A binder to this site on the peptidase A2 domain-containing protein from Cyanophyceae has mixed chemistry to deal with: a largely nonpolar loop lies beside strands carrying hydroxyl groups and charged arginines. The binder here is a nanobody, and both chains are numbered sequentially rather than by an antibody scheme. All structures and binding outcomes are computed predictions, not measurements.

Target sequence: MPPNATTRQQNGLPYLPITLRYQGQSVTVNGLLDTGAAINVLPYSLGQQLGLNWENKAPISQLAGNLAAFESRGVRLTGIVELFPACRLALAWTRNESVPLILGQVNFFQIFQVCFDGADQFFTLQPKF

Starting nanobody: QVQLVETGGGSVQAGDSLTLSCAASERIDNALYLGWYRQVPGKEREPVAALQLDIGKINYADSVEGRFTISRDNAKNTMYLRMSSLKPEDTAVYYCAASYIRGDDDLPNYWGQGTQVTVSS

Modelled complex:
């Protein structure tokens, strides 16, 4: 792995601590790294905590799976992970409260390279920005 | 355009301490992220320390935790890296970095030109 990668111990599902920021409000939460998710997903209450306004956001066209049963809105947030500089995230803000923060293909895995080692229970993370 | 200028590098003996400074041309208390990187010739830059200003969170690379301290002085518009118990493995060019928010989709990252730290055994 390149020297600018970090390694995080994984016990069970690959959760990654991340600070999300919107217009002066910040929260640090665990996001689930999910290569099977087409897009990043933001639970409803977390968006409210950050001060997002549901009525002012454009709806997203259909999501797959159990997320398709819930209305979603496109949002952009600033994220800070590990030692790395800030980055921009695009997320589907969903009425579904039964999912964690999900970090998926668009756009988390477009801006971070992630390598999983299931045998030794760790993953490495490298920004591509 | 923010300019970042590192000073304080030099040659020291293993076990010595050294403090690097990073002076910014724009207020650092307006930055979202301040950080230090280092680069050994022939290798990619690696992160050393980071400060998330809006929540006051500090992170260090495992290789320097307990030995290095990131700090800042907003009045002097300067960030610092205090390095103690230096080892030959800490020999590198050290760079400071900052992220600013300029607009909805404008999150520029700025880098200094670097300062050499050499640690002799």
């Amino acid at each position: 792995m390149p020297p600018n990668a970090t390694t995080r111990q994984q016990n069970g599902l690959p959760y990654l601590p991340i600070t999300l920021r919107y217009q002066g409000q910040s929260v640090t939460v665990n996001g689930l790294l999910d290569t099977g998710a087409a897009i990043n997903v933001l639970p409803y209450s977390l968006g409210q905590q950050l001060g997002l306004n549901w009525e002012n956001k454009a709806p997203i066209s259909q999501l797959a799976g159990n997320l398709a049963a819930f209305e979603s809105r496109g949002v952009r947030l600033t994220g800070i992970v590990e030692l790395f500089p800030a980055c921009r995230l695009a997320l589907a803000w969903t009425r579904n409260e039964s999912v964690p923060l999900i970090l998926g293909q668009v756009n988390f895995f477009q801006i971070f390279q992630v390598c999983f080692d299931g045998a030794d229970q760790f993953f490495t993370l490298q920004p591509k920005f | 355009q923010v300019q970042l200028v590192e000073t304080g590098g030099g040659s020291v003996q293993a076990g010595d301490s050294l403090t690097l400074s990073c002076a910014a041309s724009e207020r650092i208390d307006n930055a979202l992220y301040l950080g230090w990187y280092r680069q050994v010739p022939g290798k990619e830059r690696e992160p050393v320390a980071a400060l998330q200003l809006d929540i006051g969170k500090i992170n260090y690379a495992d290789s320097v935790e307990g030995r290095f301290t990131i700090s800042r002085d907003n009045a002097k518009n300067t960030m610092y890296l205090r390095m103690s118990s230096l080892k030959p493995e800490d020999t590198a060019v050290y760079y400071c970095a900052a992220s600013y928010i300029r607009g909805d989709d404008d999150l520029p990252n700025y880098w200094g030109q670097g300062t050499q730290v050499t640690v002799s055994s």

Each candidate is made from the template, the best design so far.

Changing serine 99 to tryptophan, in CDR3, severely compromises predicted affinity. The serine hydrogen-bonds to the backbone of target Ala86, whereas the tryptophan variant finds no reliable binding mode. An indole probably cannot fit so close to the target's main chain.

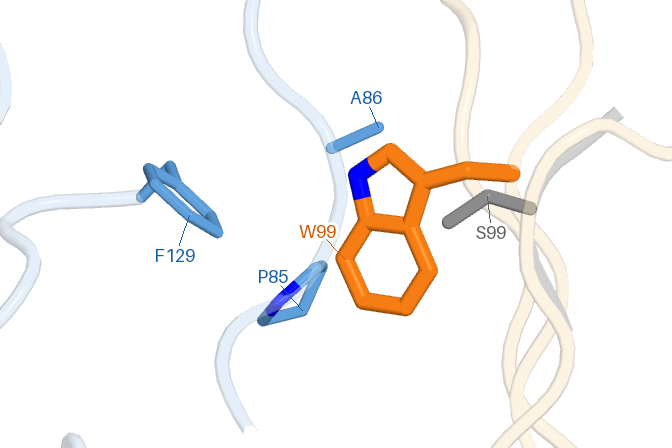
Serine 99 to tryptophan near target Pro85, Ala86 and Phe129, with the old side chain gray, the new one orange and target residues blue. Each close-up shows one of several predicted models, with close polar atoms joined by dashes; the discussion ignores those that don't recur across predictions.

With tyrosine 33 changed to leucine, in CDR1, the candidate is predicted to bind less tightly than the template. Tyrosine lies against target Leu83, Phe84 and Pro85 and hydrogen-bonds to the Leu83 backbone; leucine reaches only Pro85. Binder Tyr37 picks up the backbone bond, so lost coverage of the loop is the likelier cost.

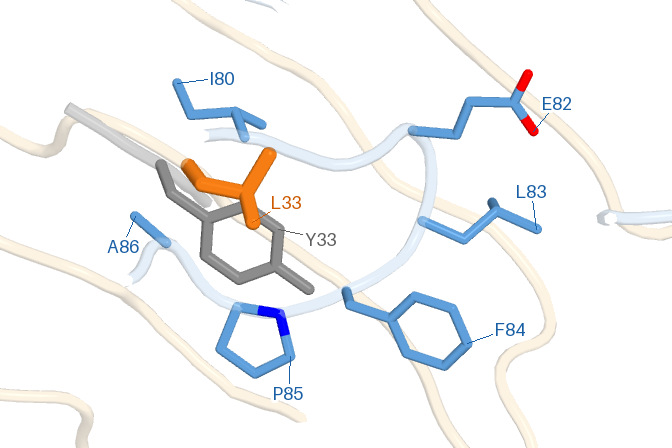
Tyrosine 33 to leucine, with target Leu83, Phe84 and Pro85.

The leucine 107 to tyrosine form, changed in CDR3, is modelled to perform better and becomes the template. Leucine rests on target Ala86, Cys87 and Arg88, while tyrosine meets Thr78 and Arg21, hydrogen-bonding to the latter. Nearby, binder Asp104 switches from target Arg88 to Gln23, binder Asn109 bonds to the target's Ala86 backbone, and binder Asp105 loses its salt bridge to target Arg76. The gain may reflect this whole rearrangement.

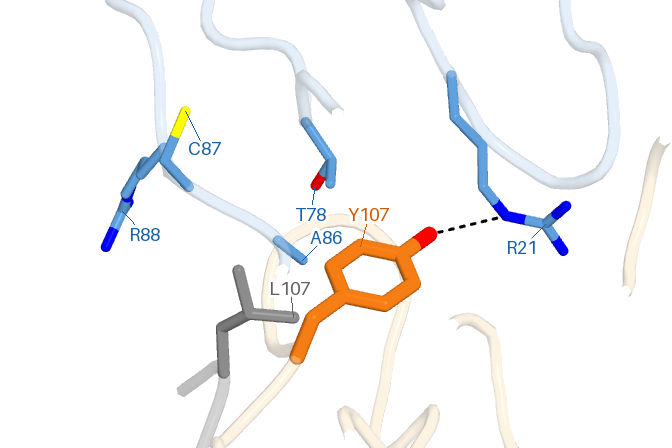
Leucine 107 to tyrosine, with target Arg21, Thr78, Ala86 and Arg88.

Changing tyrosine 107 to isoleucine improves predicted affinity, and isoleucine is carried forward. It keeps the contact with target Thr78 and gives up Arg21, so that hydrogen bond appears dispensable. A compact, beta-branched side chain may sit more comfortably here, though the contacts alone do not explain the gain.

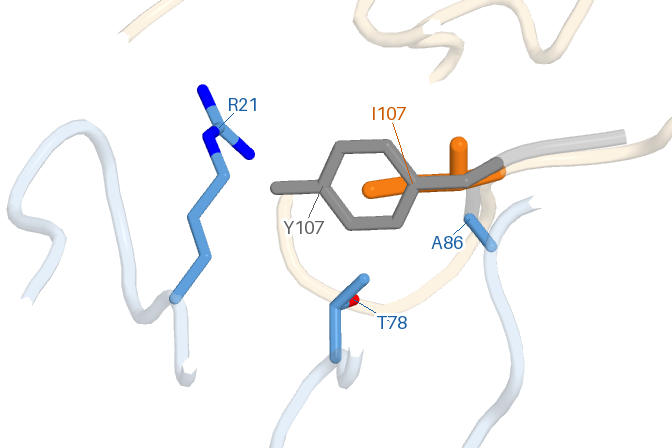
Tyrosine 107 to isoleucine, with target Arg21, Thr78 and Ala86.

With leucine 32 changed to tryptophan, in CDR1, the candidate is expected to bind far less tightly than the template. Leucine nestles against target Arg21 and Ile80; with tryptophan, no convincing complex forms. The space seems too small for a fused ring.

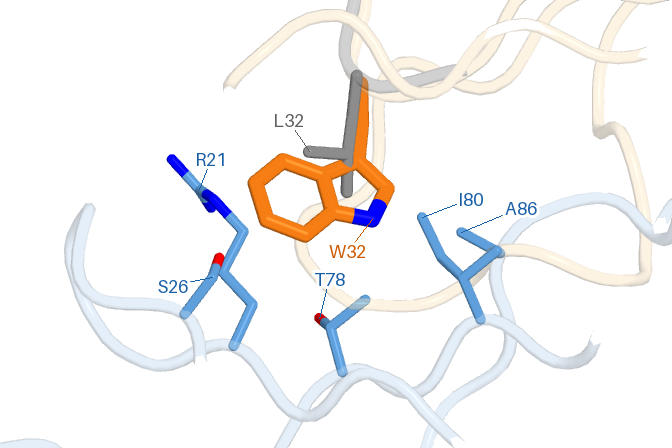
Leucine 32 to tryptophan, overlaid on the earlier pose, with target Arg21, Thr78 and Ile80.

A candidate combining leucine 32 to phenylalanine, tyrosine 33 to phenylalanine, serine 99 to leucine and aspartate 104 to proline is predicted to perform far worse. It cannot be placed reliably on the target. The changes enlarge position 32 and remove side chains that hydrogen-bond to target Leu83, Ala86 and Gln23. Crowding at binder positions 32 or 99 is plausible, but no single change can be blamed.

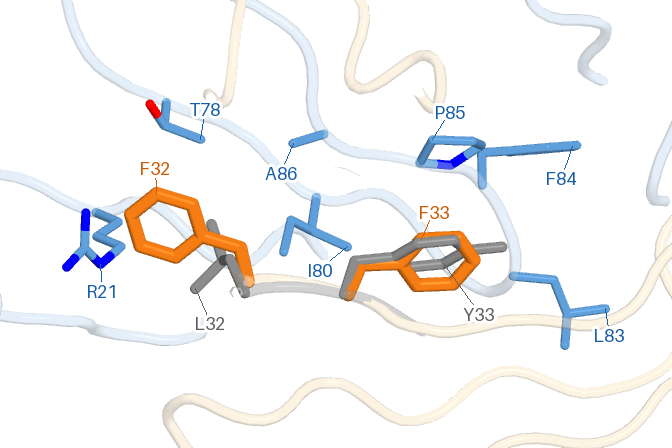
Leucine 32 and tyrosine 33 each to phenylalanine, overlaid on the earlier pose, with target Arg21, Ile80, Leu83 and Pro85.

Changing isoleucine 55 to glycine, in CDR2, sharply lowers predicted affinity. Isoleucine only grazes target Thr19, Ser26 and Thr28, glycine makes no lasting contact, and binder Tyr37 comes off target Pro85. These small losses hardly explain so large a drop; glycine may loosen the loop carrying binder Gln52 and Asp54.

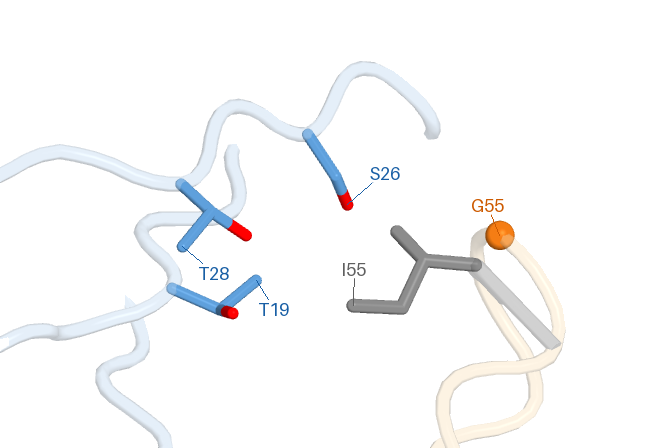
Isoleucine 55 to glycine, with target Thr19, Ser26 and Thr28.

With aspartate 105 changed to glycine, in CDR3, the candidate is computed to bind much less tightly. In the template this aspartate forms a salt bridge with target Arg88, which glycine merely brushes. Despite some new packing elsewhere, binder Leu32 leaves target Ile80, and hydrogen bonds to target Thr19 and Gln23 disappear. The charge pair may help hold the wider interface in register.

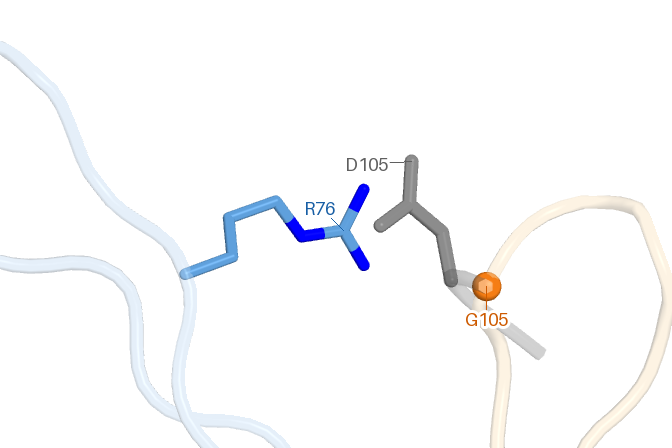
Aspartate 105 to glycine, with the old binder overlaid on the new pose and target Arg76 drawn.

Against the target, the serine 99 to methionine form is predicted to do far worse than the template. The hydroxyl that bonds to target Ala86 is gone, and no dependable pose emerges. Even a flexible side chain fares badly, suggesting that this position needs small size, the hydroxyl, or both.

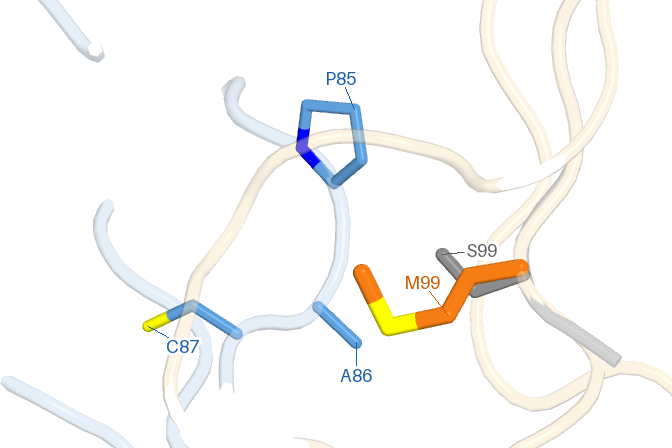
Serine 99 to methionine, overlaid on the earlier pose, with target Pro85, Ala86 and Cys87.

Changing glutamine 52 to asparagine, aspartate 54 to tryptophan, serine 99 to glutamate and isoleucine 107 to serine together greatly compromises predicted affinity. In the template, binder Gln52 hydrogen-bonds to target Thr19, and binder Asp54 pairs with target Arg21 and bonds to Ser26. Disturbing these along with the CDR3 contacts leaves no credible complex, and the individual effects cannot be separated.

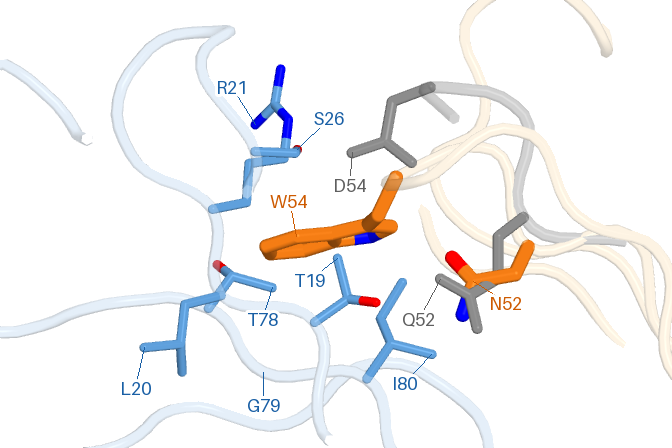
Aspartate 54 to tryptophan and glutamine 52 to asparagine, overlaid on the earlier pose, with target Thr19, Arg21 and Ser26.

With tyrosine 33 changed to asparagine, the candidate is expected to bind far less tightly. Asparagine hydrogen-bonds to the backbone of target Phe84 but gives up the ring's packing across Leu83, Phe84 and Pro85. Taken with the leucine result, this suggests that broad nonpolar coverage matters more here than a hydrogen bond.

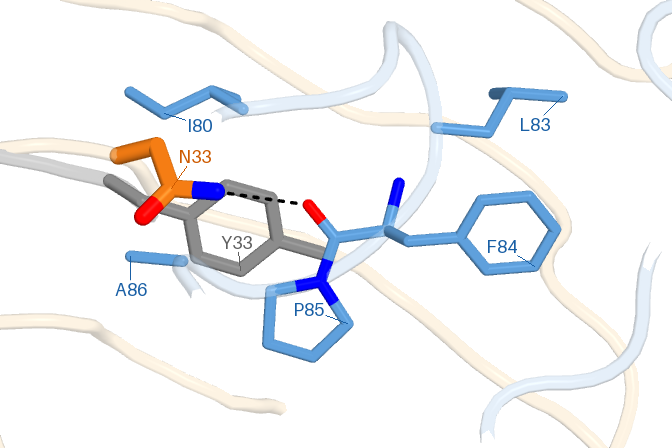
Tyrosine 33 to asparagine, with target Leu83, Phe84 and Pro85.

A candidate combining aspartate 54 to arginine, asparagine 59 to glutamate, isoleucine 101 to glutamate and asparagine 109 to glutamine is modelled to perform far worse. It has no well-defined binding mode. Binder Arg54 would face target Arg21, inviting repulsion, while the glutamates put charge where their predecessors lean on target Leu83 and Arg21. Glutamine also lengthens a side chain that bonds to target Ala86. Any of these could contribute.

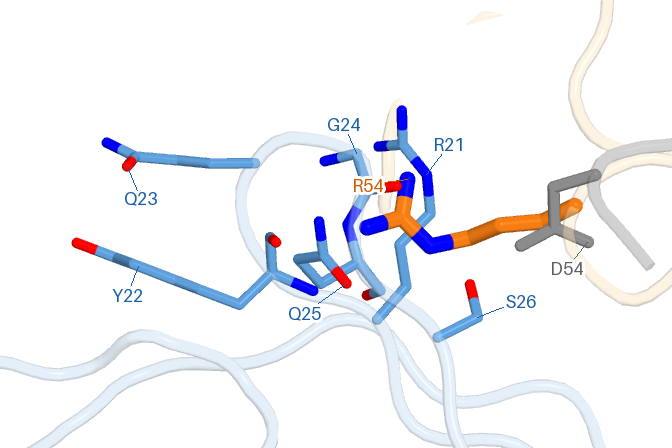
Aspartate 54 to arginine, overlaid on the earlier pose, with target Arg21 through Ser26.

Changing leucine 32 to isoleucine, tyrosine 33 to phenylalanine, isoleucine 55 to leucine and proline 108 to tyrosine together improves predicted affinity, and all four enter the template. Binder Ile32 keeps target Arg21 and trades Ile80 for Ala86. Binder Phe33 still covers the loop and adds target Ile80, while binder Tyr37 takes over the bond to the target's Leu83 backbone. Binder Leu55 settles against target Ser26, and position 108 makes no stable contact before or after. Better packing is a reasonable reading, but the credit belongs to the set.

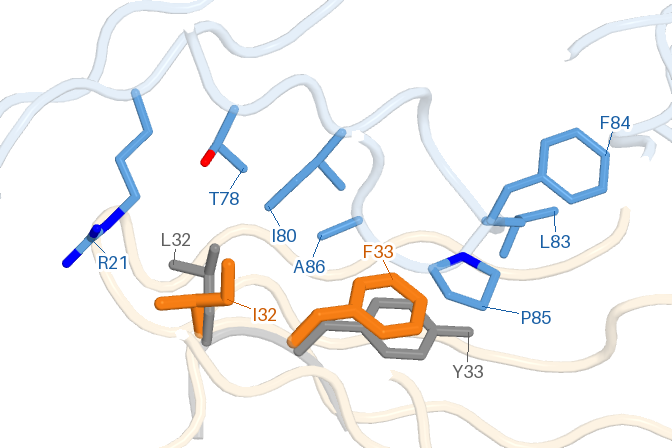
Tyrosine 33 to phenylalanine and leucine 32 to isoleucine, with target Arg21, Ile80 and Leu83 through Ala86.

With aspartate 106 changed to glutamate, in CDR3, the candidate is predicted to bind about as tightly as the template, which stays unchanged. Aspartate only skims target Arg88 and glutamate has no persistent partner, as befits a peripheral position.

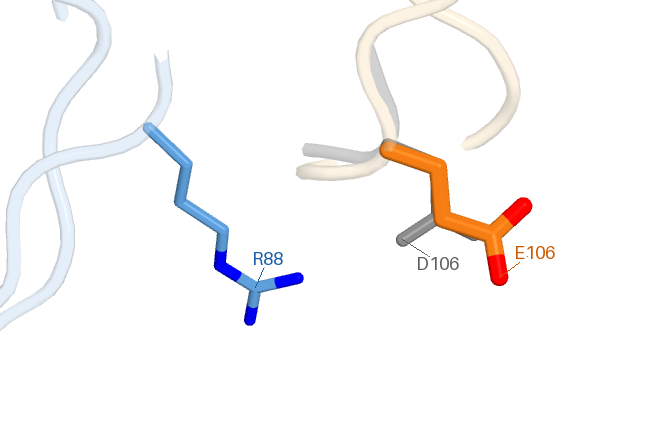
Aspartate 106 to glutamate, with target Arg88.

A candidate combining isoleucine 32 to leucine, glutamine 52 to tyrosine, leucine 55 to glycine and isoleucine 107 to phenylalanine is computed to perform far worse. Binder Leu32 returns to target Ile80, and binder Tyr52 swaps the bond to target Thr19 for one to the Glu82 backbone. Binder Phe107 covers target Thr78 and Ala86 through Arg88, as isoleucine now does, and adds a backbone bond to Arg88. However, binder Gly55 and Asp54 both lose target Ser26, and binder Phe33 loses target Ile80. The glycine is a suspect, given its earlier effect alone, but is not isolated here.

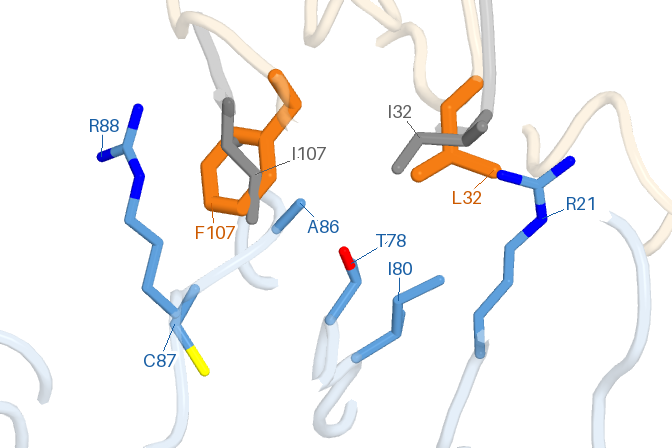
Isoleucine 107 to phenylalanine and isoleucine 32 to leucine, with target Arg21, Thr78, Ile80 and Arg88.

The best design overall carries Ile32, Phe33, Leu55, Ile107 and Tyr108. It has a confidently modelled interface and is predicted to bind far better than the starting nanobody.

Final sequence: QVQLVETGGGSVQAGDSLTLSCAASERIDNAIFLGWYRQVPGKEREPVAALQLDLGKINYADSVEGRFTISRDNAKNTMYLRMSSLKPEDTAVYYCAASYIRGDDDIYNYWGQGTQVTVSS

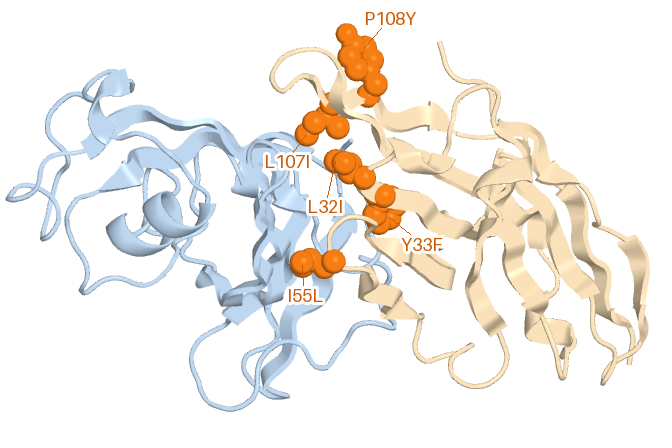
The final complex, with the target pale blue, the binder pale orange and side chains that differ from the start as orange spheres.

For this target, the predictions favor an aromatic ring at binder position 33 over the target's Leu83 to Pro85 loop, supported by framework Tyr37. They favor medium-sized aliphatic side chains at binder positions 32, 55 and 107, with isoleucine the best of those tried singly at 107. Around this packing, they favor keeping binder Ser99 and Asn109 on the backbone of target Ala86, binder Gln52 on target Thr19, and binder Asp54 and Asp105 opposite target Arg21 and Arg88, although positions 52, 54 and 109 are changed only in combinations. They argue against bulk at binder position 99, tryptophan at 32, loss of the ring at 33, and glycine at 55 or 105.